Varying an antibody Fv against an Hsp20/alpha crystallin family protein

The target is an Hsp20/alpha crystallin family protein from Acidobacteriota: MARSINRHFQFVGSSKDVRSGQLWYPAADVYQTPDGWVVKVELAGVSAEDVEIEIDGNVLHIAGCRKDRSCSTGVSYQQMEISYSNFEKTLKFPAIIDGAQVEHEFENGLLIIHLHKRS

The starting antibody Fv is: VH: QVQLVQSGAEVKKPGSSVKVSCKASGGSDLKGSVSWVRQAPGQGLEYLGYIIPDYDETNYNEKFKGRVTITADKSTSTAYMELSSLRSEDTAVYYCARLSVRIRLNEPPDLVWGQGTMVTVSS VL: DVVMTQSPLSLPVTLGQPASISCRSSQSLVSSFGFTYLNWFQQRPGQSPRRLIYKVSKLDSGVPDRFSGSGSGTDFTLKISRVEAEDVGVYYCMQSLQKISTFGQGTKLEIK

This is the structural model for those sequences.
Amino acid sequence: MARSINRHFQFVGSSKDVRSGQLWYPAADVYQTPDGWVVKVELAGVSAEDVEIEIDGNVLHIAGCRKDRSCSTGVSYQQMEISYSNFEKTLKFPAIIDGAQVEHEFENGLLIIHLHKRS
Amino acid sequence: QVQLVQSGAEVKKPGSSVKVSCKASGGSDLKGSVSWVRQAPGQGLEYLGYIIPDYDETNYNEKFKGRVTITADKSTSTAYMELSSLRSEDTAVYYCARLSVRIRLNEPPDLVWGQGTMVTVSS
Amino acid sequence: DVVMTQSPLSLPVTLGQPASISCRSSQSLVSSFGFTYLNWFQQRPGQSPRRLIYKVSKLDSGVPDRFSGSGSGTDFTLKISRVEAEDVGVYYCMQSLQKISTFGQGTKLEIK
């Protein structure tokens, strides 16, 4: 209930996107591993070329956009609920993550980021 | 566009020390890690160590056994490498290098090198 | 320390012909997540090194596709499909799995 309500209404009342719609905030999980961290981000329909990250101390900032790559002509939109707009996510870690090796993969609409501490 | 500019060439006597600077320019701070690499004349590349300036974390190649000290001054965006108890075999070009902290997921982090600093150790 | 061993150390090549450089590491360069941290660098005379390839086979920005990398675990190869005059220089493999990176001895590529 609360998780579902929170997701459905997370853009209600937001005014950050003044031209193309609301700024979108994807859900994310963070797991600690012996070698560092794994971050999973819900980014269905997002390509790696449209994602940028920045590491600053113990902060991981994830930003990008979801583009509507569907039909461009001869359609009449009937219902439009998917956000095709800019997104961002900021994650704060209990340790410094500067200098970590960053690897990624997309799996079933999840962006999986590996932050790998060098040994 | 980040650039790393190193201090000029130096001639040193055996037993002395040298401190090479590496300044980041182009509007960026020294974030992430700054690495130091050297190359003796006609020889290969050798990694000295690195610093993560935000919290002064350093790691050194054990070969240098306390002779190398890497520091940074965030207010001037400058990293330093100091090598003490110089020997003739320390004659080399010393490079600094830095990976970009901003990463596009379909690309590698940019790797930027300084121009190199020749240090000559002779009697 | 991880020891990186290159062969050959000197590689004279006829312009337009292929070139191949081998690199062997003393330990596996594969991380716990399955990524392999082997890099190739080019150093032209009088210049700073330039990364050509990272993670075994991925080309860095602006590197011509006549360069390719392959290998796994401890055995790696850099290939140039057709050597051009601008390819003269020294080529280094480097492991970046450990905190302290290590380089191979270098392979000097020359046009004969």

The site includes target strand residues V51 to D56 and Q101 to H104, along with L111, H116 and nearby loops. Heavy-chain CDR-H3 pairs its backbone with the first stretch, while the light chain meets the second stretch and the target's C-terminal end. Numbering is sequential along each chain.

All structures and outcomes here come from computational predictions of the interface, not from measurements. Each variant is built on the best design so far, called the template, and compared with it.

Would the binder bind better or worse after light-chain Q98E and K99T? Worse, by prediction. Light-chain K99 rests against target R118 and S119, with a backbone hydrogen bond to R118, while light-chain Q98 only grazes them. The variant cannot be placed reliably on the target, so its contacts are unknown.

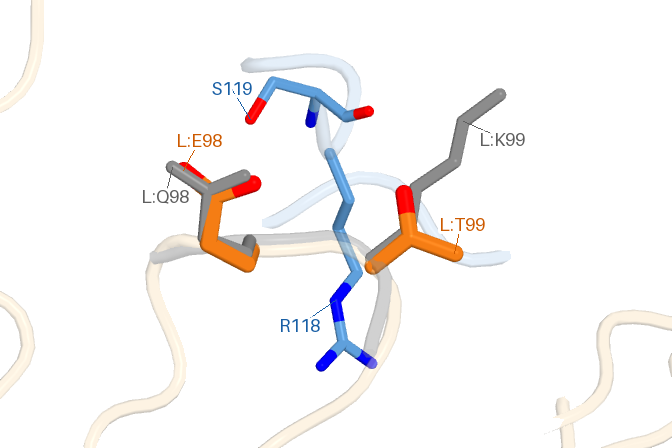
Light-chain Q98E and K99T are shown near target R118 and S119, with old side chains gray, new ones orange and target residues blue. Each close-up shows one of several predicted models, with close polar atoms joined by dashes; the text follows the consensus of the predictions, so the two can differ.

Is this binder improved by heavy-chain R104W and light-chain Y37M? It appears not; predicted binding worsens. Light-chain Y37 lies against target Q101 and E103 and hydrogen-bonds to E103, whereas heavy-chain R104 makes little contact. Methionine lacks tyrosine's ring and hydroxyl, a plausible cost, but no dependable model of the complex emerges to show it.

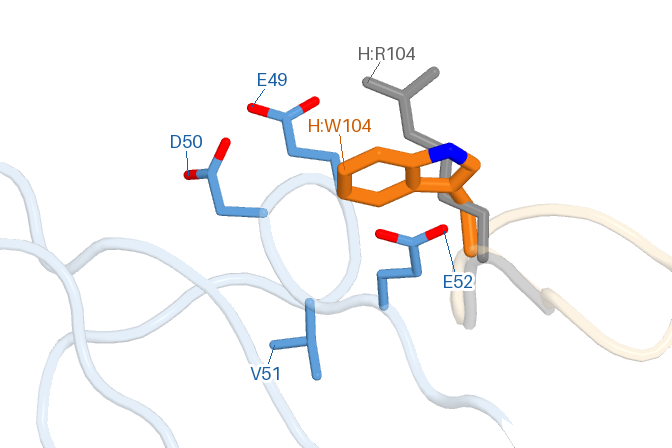
Heavy-chain R104W is shown with target E49, V51 and E52.

Do heavy-chain Y55V and light-chain Q98E compromise binding relative to the template? No, the variant is predicted to match it. Valine keeps the tyrosine's contact with target I96, suggesting that a small hydrophobic group suffices. Light-chain E98 and S96 gain backbone hydrogen bonds to target R118 without a net benefit, so the template stays.

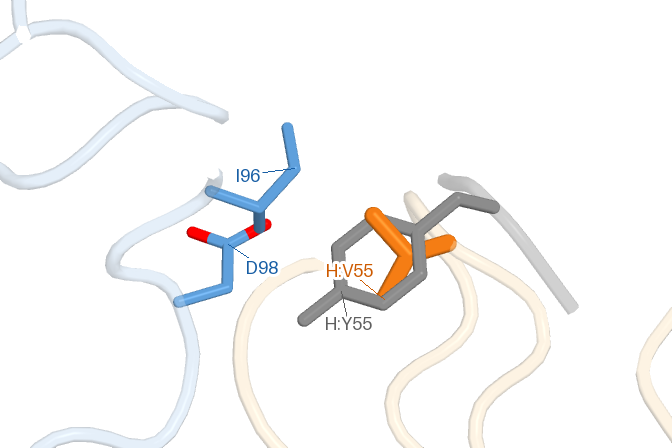
Heavy-chain Y55V is shown with target I96 and D98.

Would binding be better or worse after heavy-chain R102H and L105V with light-chain K99W? Worse, according to the model, which finds no convincing bound arrangement. Heavy-chain R102 originally forms a salt bridge with target E54, and heavy-chain L105 nestles among target A48, V51, I53, H104 and L111. Mostly uncharged histidine and shorter valine may weaken those contacts, though the bulky tryptophan could also be responsible.

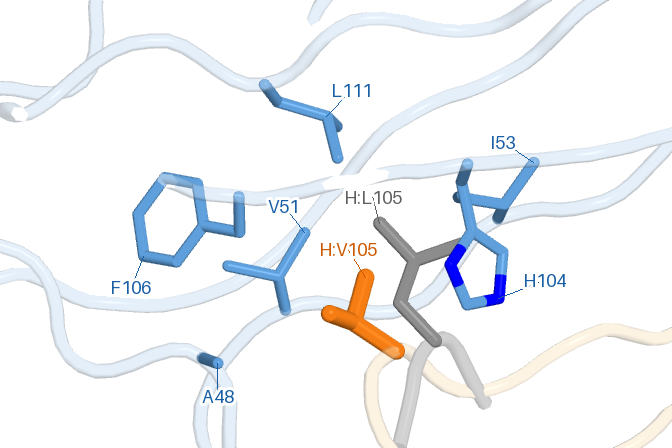
Heavy-chain L105V is shown among target A48, V51, I53, H104 and L111.

Is the binder improved by heavy-chain L105S with light-chain F33S and S96N? It appears not; computed binding is about the same. Heavy-chain S105 gives up most of leucine's packing, but keeps the backbone hydrogen bonds to target V51 and H104 and adds a bond to the A48 backbone. Light-chain S33 loses the ring's packing against target H114 and H116, while light-chain N96 bonds to target R118. Gains and losses may cancel.

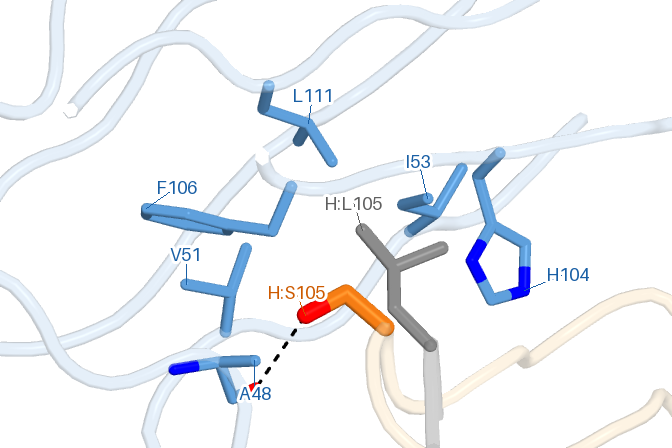
Heavy-chain L105S is shown among target A48, V51, I53, H104 and L111.

Do light-chain F33Y and Y37L compromise binding? Yes, they are predicted to. Leucine cannot reproduce the tyrosine's hydrogen bond to target E103, and the other mutation adds a hydroxyl to a ring that lies against target H114 and H116. Without a trustworthy structure, either could be the cause.

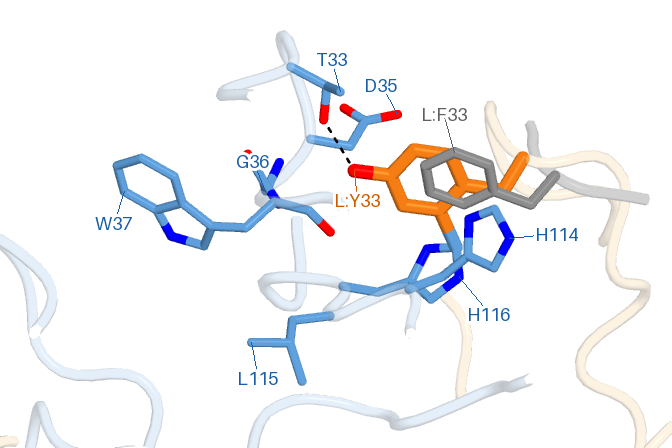
Light-chain F33Y is shown with target D35, H114 and H116.

Would the binder fare better or worse with heavy-chain R102S and light-chain Y37W and K99R? Worse, the prediction suggests, and its placement is uncertain. Serine cannot keep the salt bridge to target E54, and tryptophan may fit poorly against target E103. Arginine at least preserves the lysine's charge.

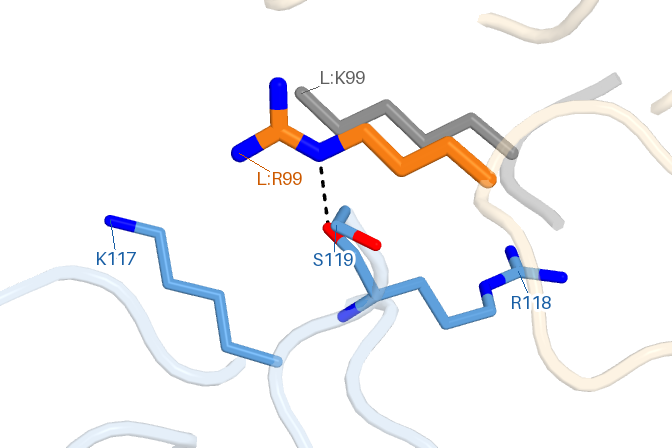
Light-chain K99R is shown with target K117, R118 and S119.

Do heavy-chain R104Y and light-chain S96Q improve the binder? Apparently not; modelled binding worsens. In the template, the arginine only brushes target E49, V51 and E52, and the serine bonds to target Q101 through its backbone. These contacts do not explain the loss, and the variant yields no reliable complex.

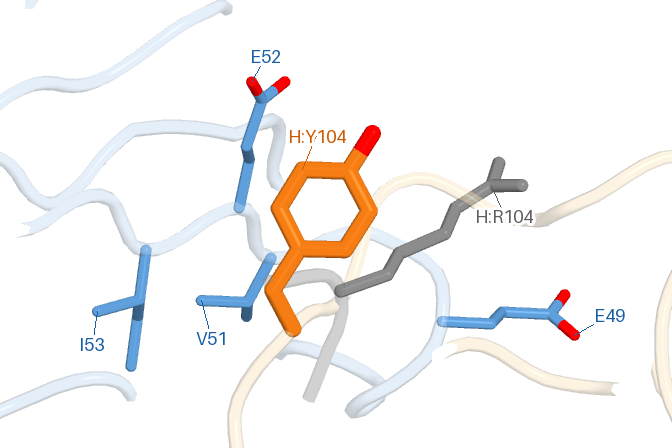
Heavy-chain R104Y is shown with target E49, V51 and E52.

Is binding compromised by light-chain Q98H and K99R? No, it is expected to match the template's, and neither mutation is kept. Histidine remains at the margin, while arginine still lies against target R118 and S119, its backbone bond shifting to S119. This suggests that the earlier loss involving light-chain K99R owes more to the accompanying mutations.

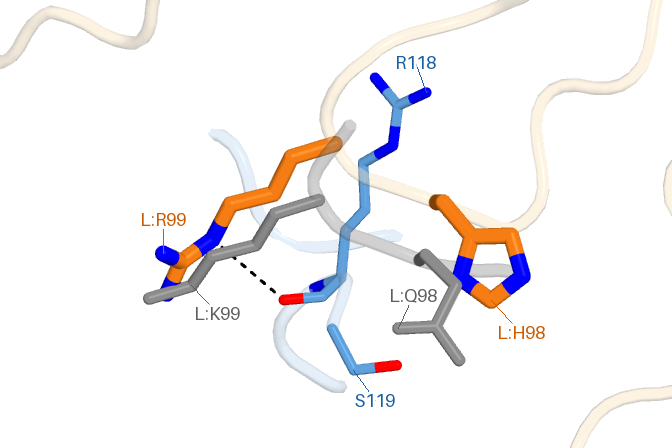
Light-chain Q98H and K99R are shown with target R118 and S119.

Would the binder bind better or worse after heavy-chain D54S and V101N? Better, by prediction. The aspartate sits near target D56 and D98, and serine replaces that likely repulsion with a hydrogen bond to D56. Asparagine keeps the backbone pairing with target I55 and adds a side-chain bond to that residue's backbone. Either may help, and both enter the template.

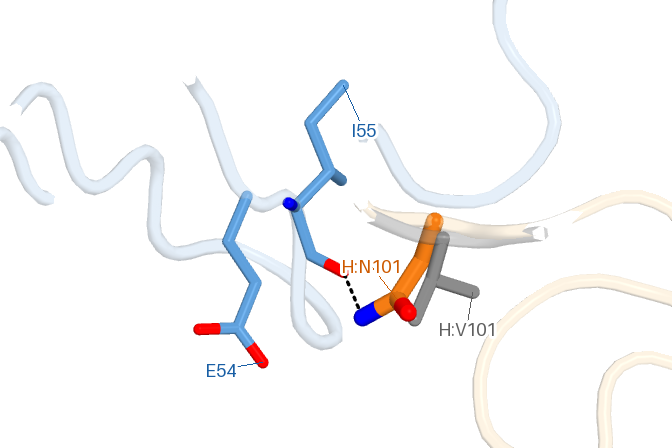
Heavy-chain V101N is shown with target E54 and I55.

Is this new template improved by heavy-chain Y55V and light-chain S31N? It appears so in the model, and both carry forward. Valine retains the contact with target I96 but drops those with G57 and N58, while asparagine touches target H116 less than serine does. Elsewhere, heavy-chain S54 switches its hydrogen bond from target D56 to D98, and the light-chain L97 backbone bonds to target Q101. The benefit may therefore be indirect.

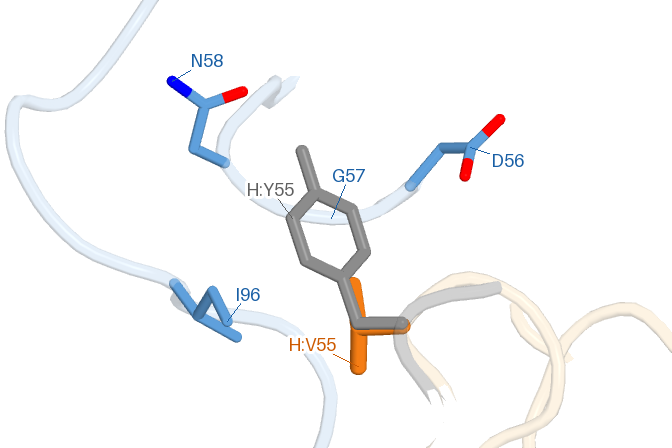
Heavy-chain Y55V is shown with target G57, N58 and I96.

Do heavy-chain S54K, R102W and L105F compromise binding? Yes, predicted binding is far worse. The new lysine forms a salt bridge with target D56, but heavy-chain K31 loses its own. Tryptophan gives up salt bridges to target E52 and E54, although heavy-chain R104 picks up the former. Phenylalanine reaches target E105 and F106 but loses the backbone bonds to V51 and H104, so its bulk may disturb the strand pairing.

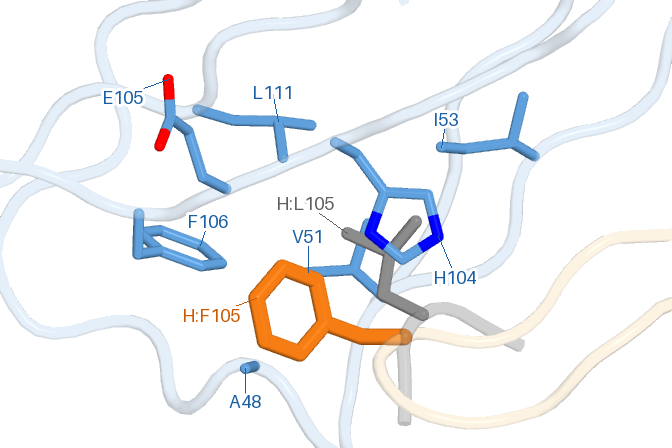
Heavy-chain L105F is shown among target V51, H104, E105, F106 and L111.

Would binding be better or worse after heavy-chain K31Y and N106R? Worse, as computed. Tyrosine loses the salt bridge to target D56 and finds no lasting partner, while arginine keeps asparagine's contacts with target A48 and E49. The missing charge pair is a plausible cause, though heavy-chain I103 also loses its packing against target I53, and heavy-chain L105 its bond to target H104.

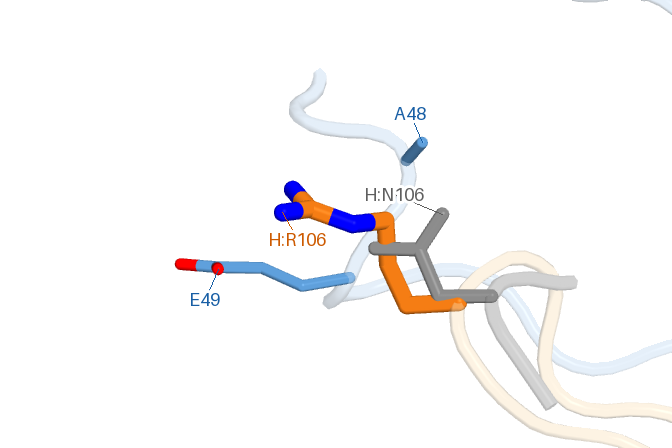
Heavy-chain N106R is shown with target A48 and E49.

Is the binder improved by heavy-chain S33T with light-chain S96Q and L97T? The prediction says so, and all three join the template. The backbone hydrogen bond to target Q101 passes from light-chain position 97 to 96, heavy-chain T33 just reaches target G99, and light-chain F33 trades target H114 for D35. These small shifts do not clearly explain the gain. Light-chain S96Q is evidently tolerable here, hinting that heavy-chain R104Y lies behind their earlier joint loss.

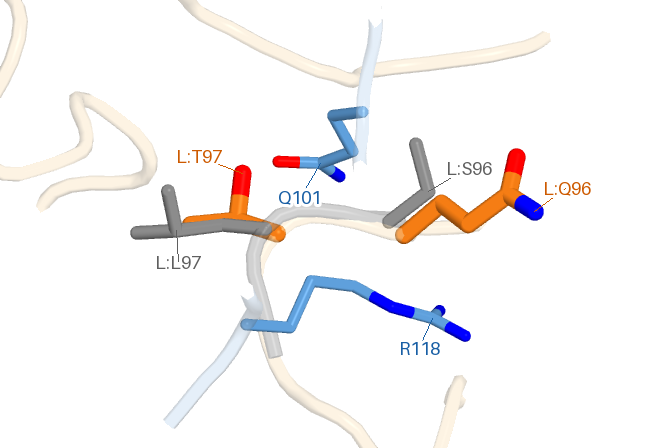
Light-chain S96Q and L97T are shown with target Q101 and R118.

Do heavy-chain Y50E and R104K compromise binding relative to the template? No, modelled binding is similar. Glutamate forms a salt bridge with target R118, and lysine settles against target E52, where the old residues hardly touch. The cost of removing water from charged groups may offset these contacts, and the template is unchanged.

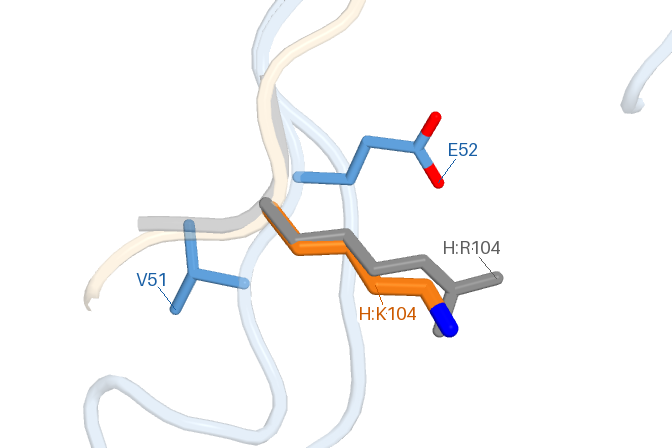
Heavy-chain R104K is shown with target V51 and E52.

The best design carries heavy-chain S33T, D54S, Y55V and V101N with light-chain S31N, S96Q and L97T. Its interface is confidently modelled, and it is predicted to bind far better than the start: VH: QVQLVQSGAEVKKPGSSVKVSCKASGGSDLKGTVSWVRQAPGQGLEYLGYIIPSVDETNYNEKFKGRVTITADKSTSTAYMELSSLRSEDTAVYYCARLSNRIRLNEPPDLVWGQGTMVTVSS VL: DVVMTQSPLSLPVTLGQPASISCRSSQSLVNSFGFTYLNWFQQRPGQSPRRLIYKVSKLDSGVPDRFSGSGSGTDFTLKISRVEAEDVGVYYCMQQTQKISTFGQGTKLEIK

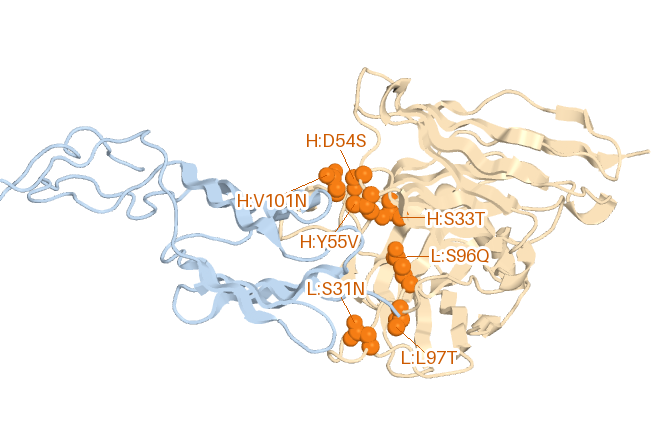
The final complex is shown with the target pale blue, the binder pale orange and the mutated side chains as orange spheres.

What does this target want from a binder? The predictions favor a CDR-H3 that pairs like an extra strand, with heavy-chain N101, I103 and L105 bonding to the backbone of target I55, I53 and V51. Leucine suits heavy-chain position 105, though serine is tolerated in a variant that preserves the pairing. Facing the acidic target residues E52, E54, D56 and D98, they favor positive heavy-chain K31 and R102 and a small neutral residue at heavy-chain position 54. Heavy-chain V55 is enough to cover target I96.

On the other side, the favored design holds target E103 with light-chain Y37 and K55, meets target H116 with polar light-chain N31 and S32 and aromatic F33, and offers the CDR-L3 backbone to target Q101, R118 and S119. Light-chain position 99 appears to suit lysine or arginine. The predictions discourage replacing light-chain Y37, removing the charge of heavy-chain K31 or R102, and placing aromatic rings at heavy-chain positions 104 or 105, though each of these lessons is inferred from mutations made in combination.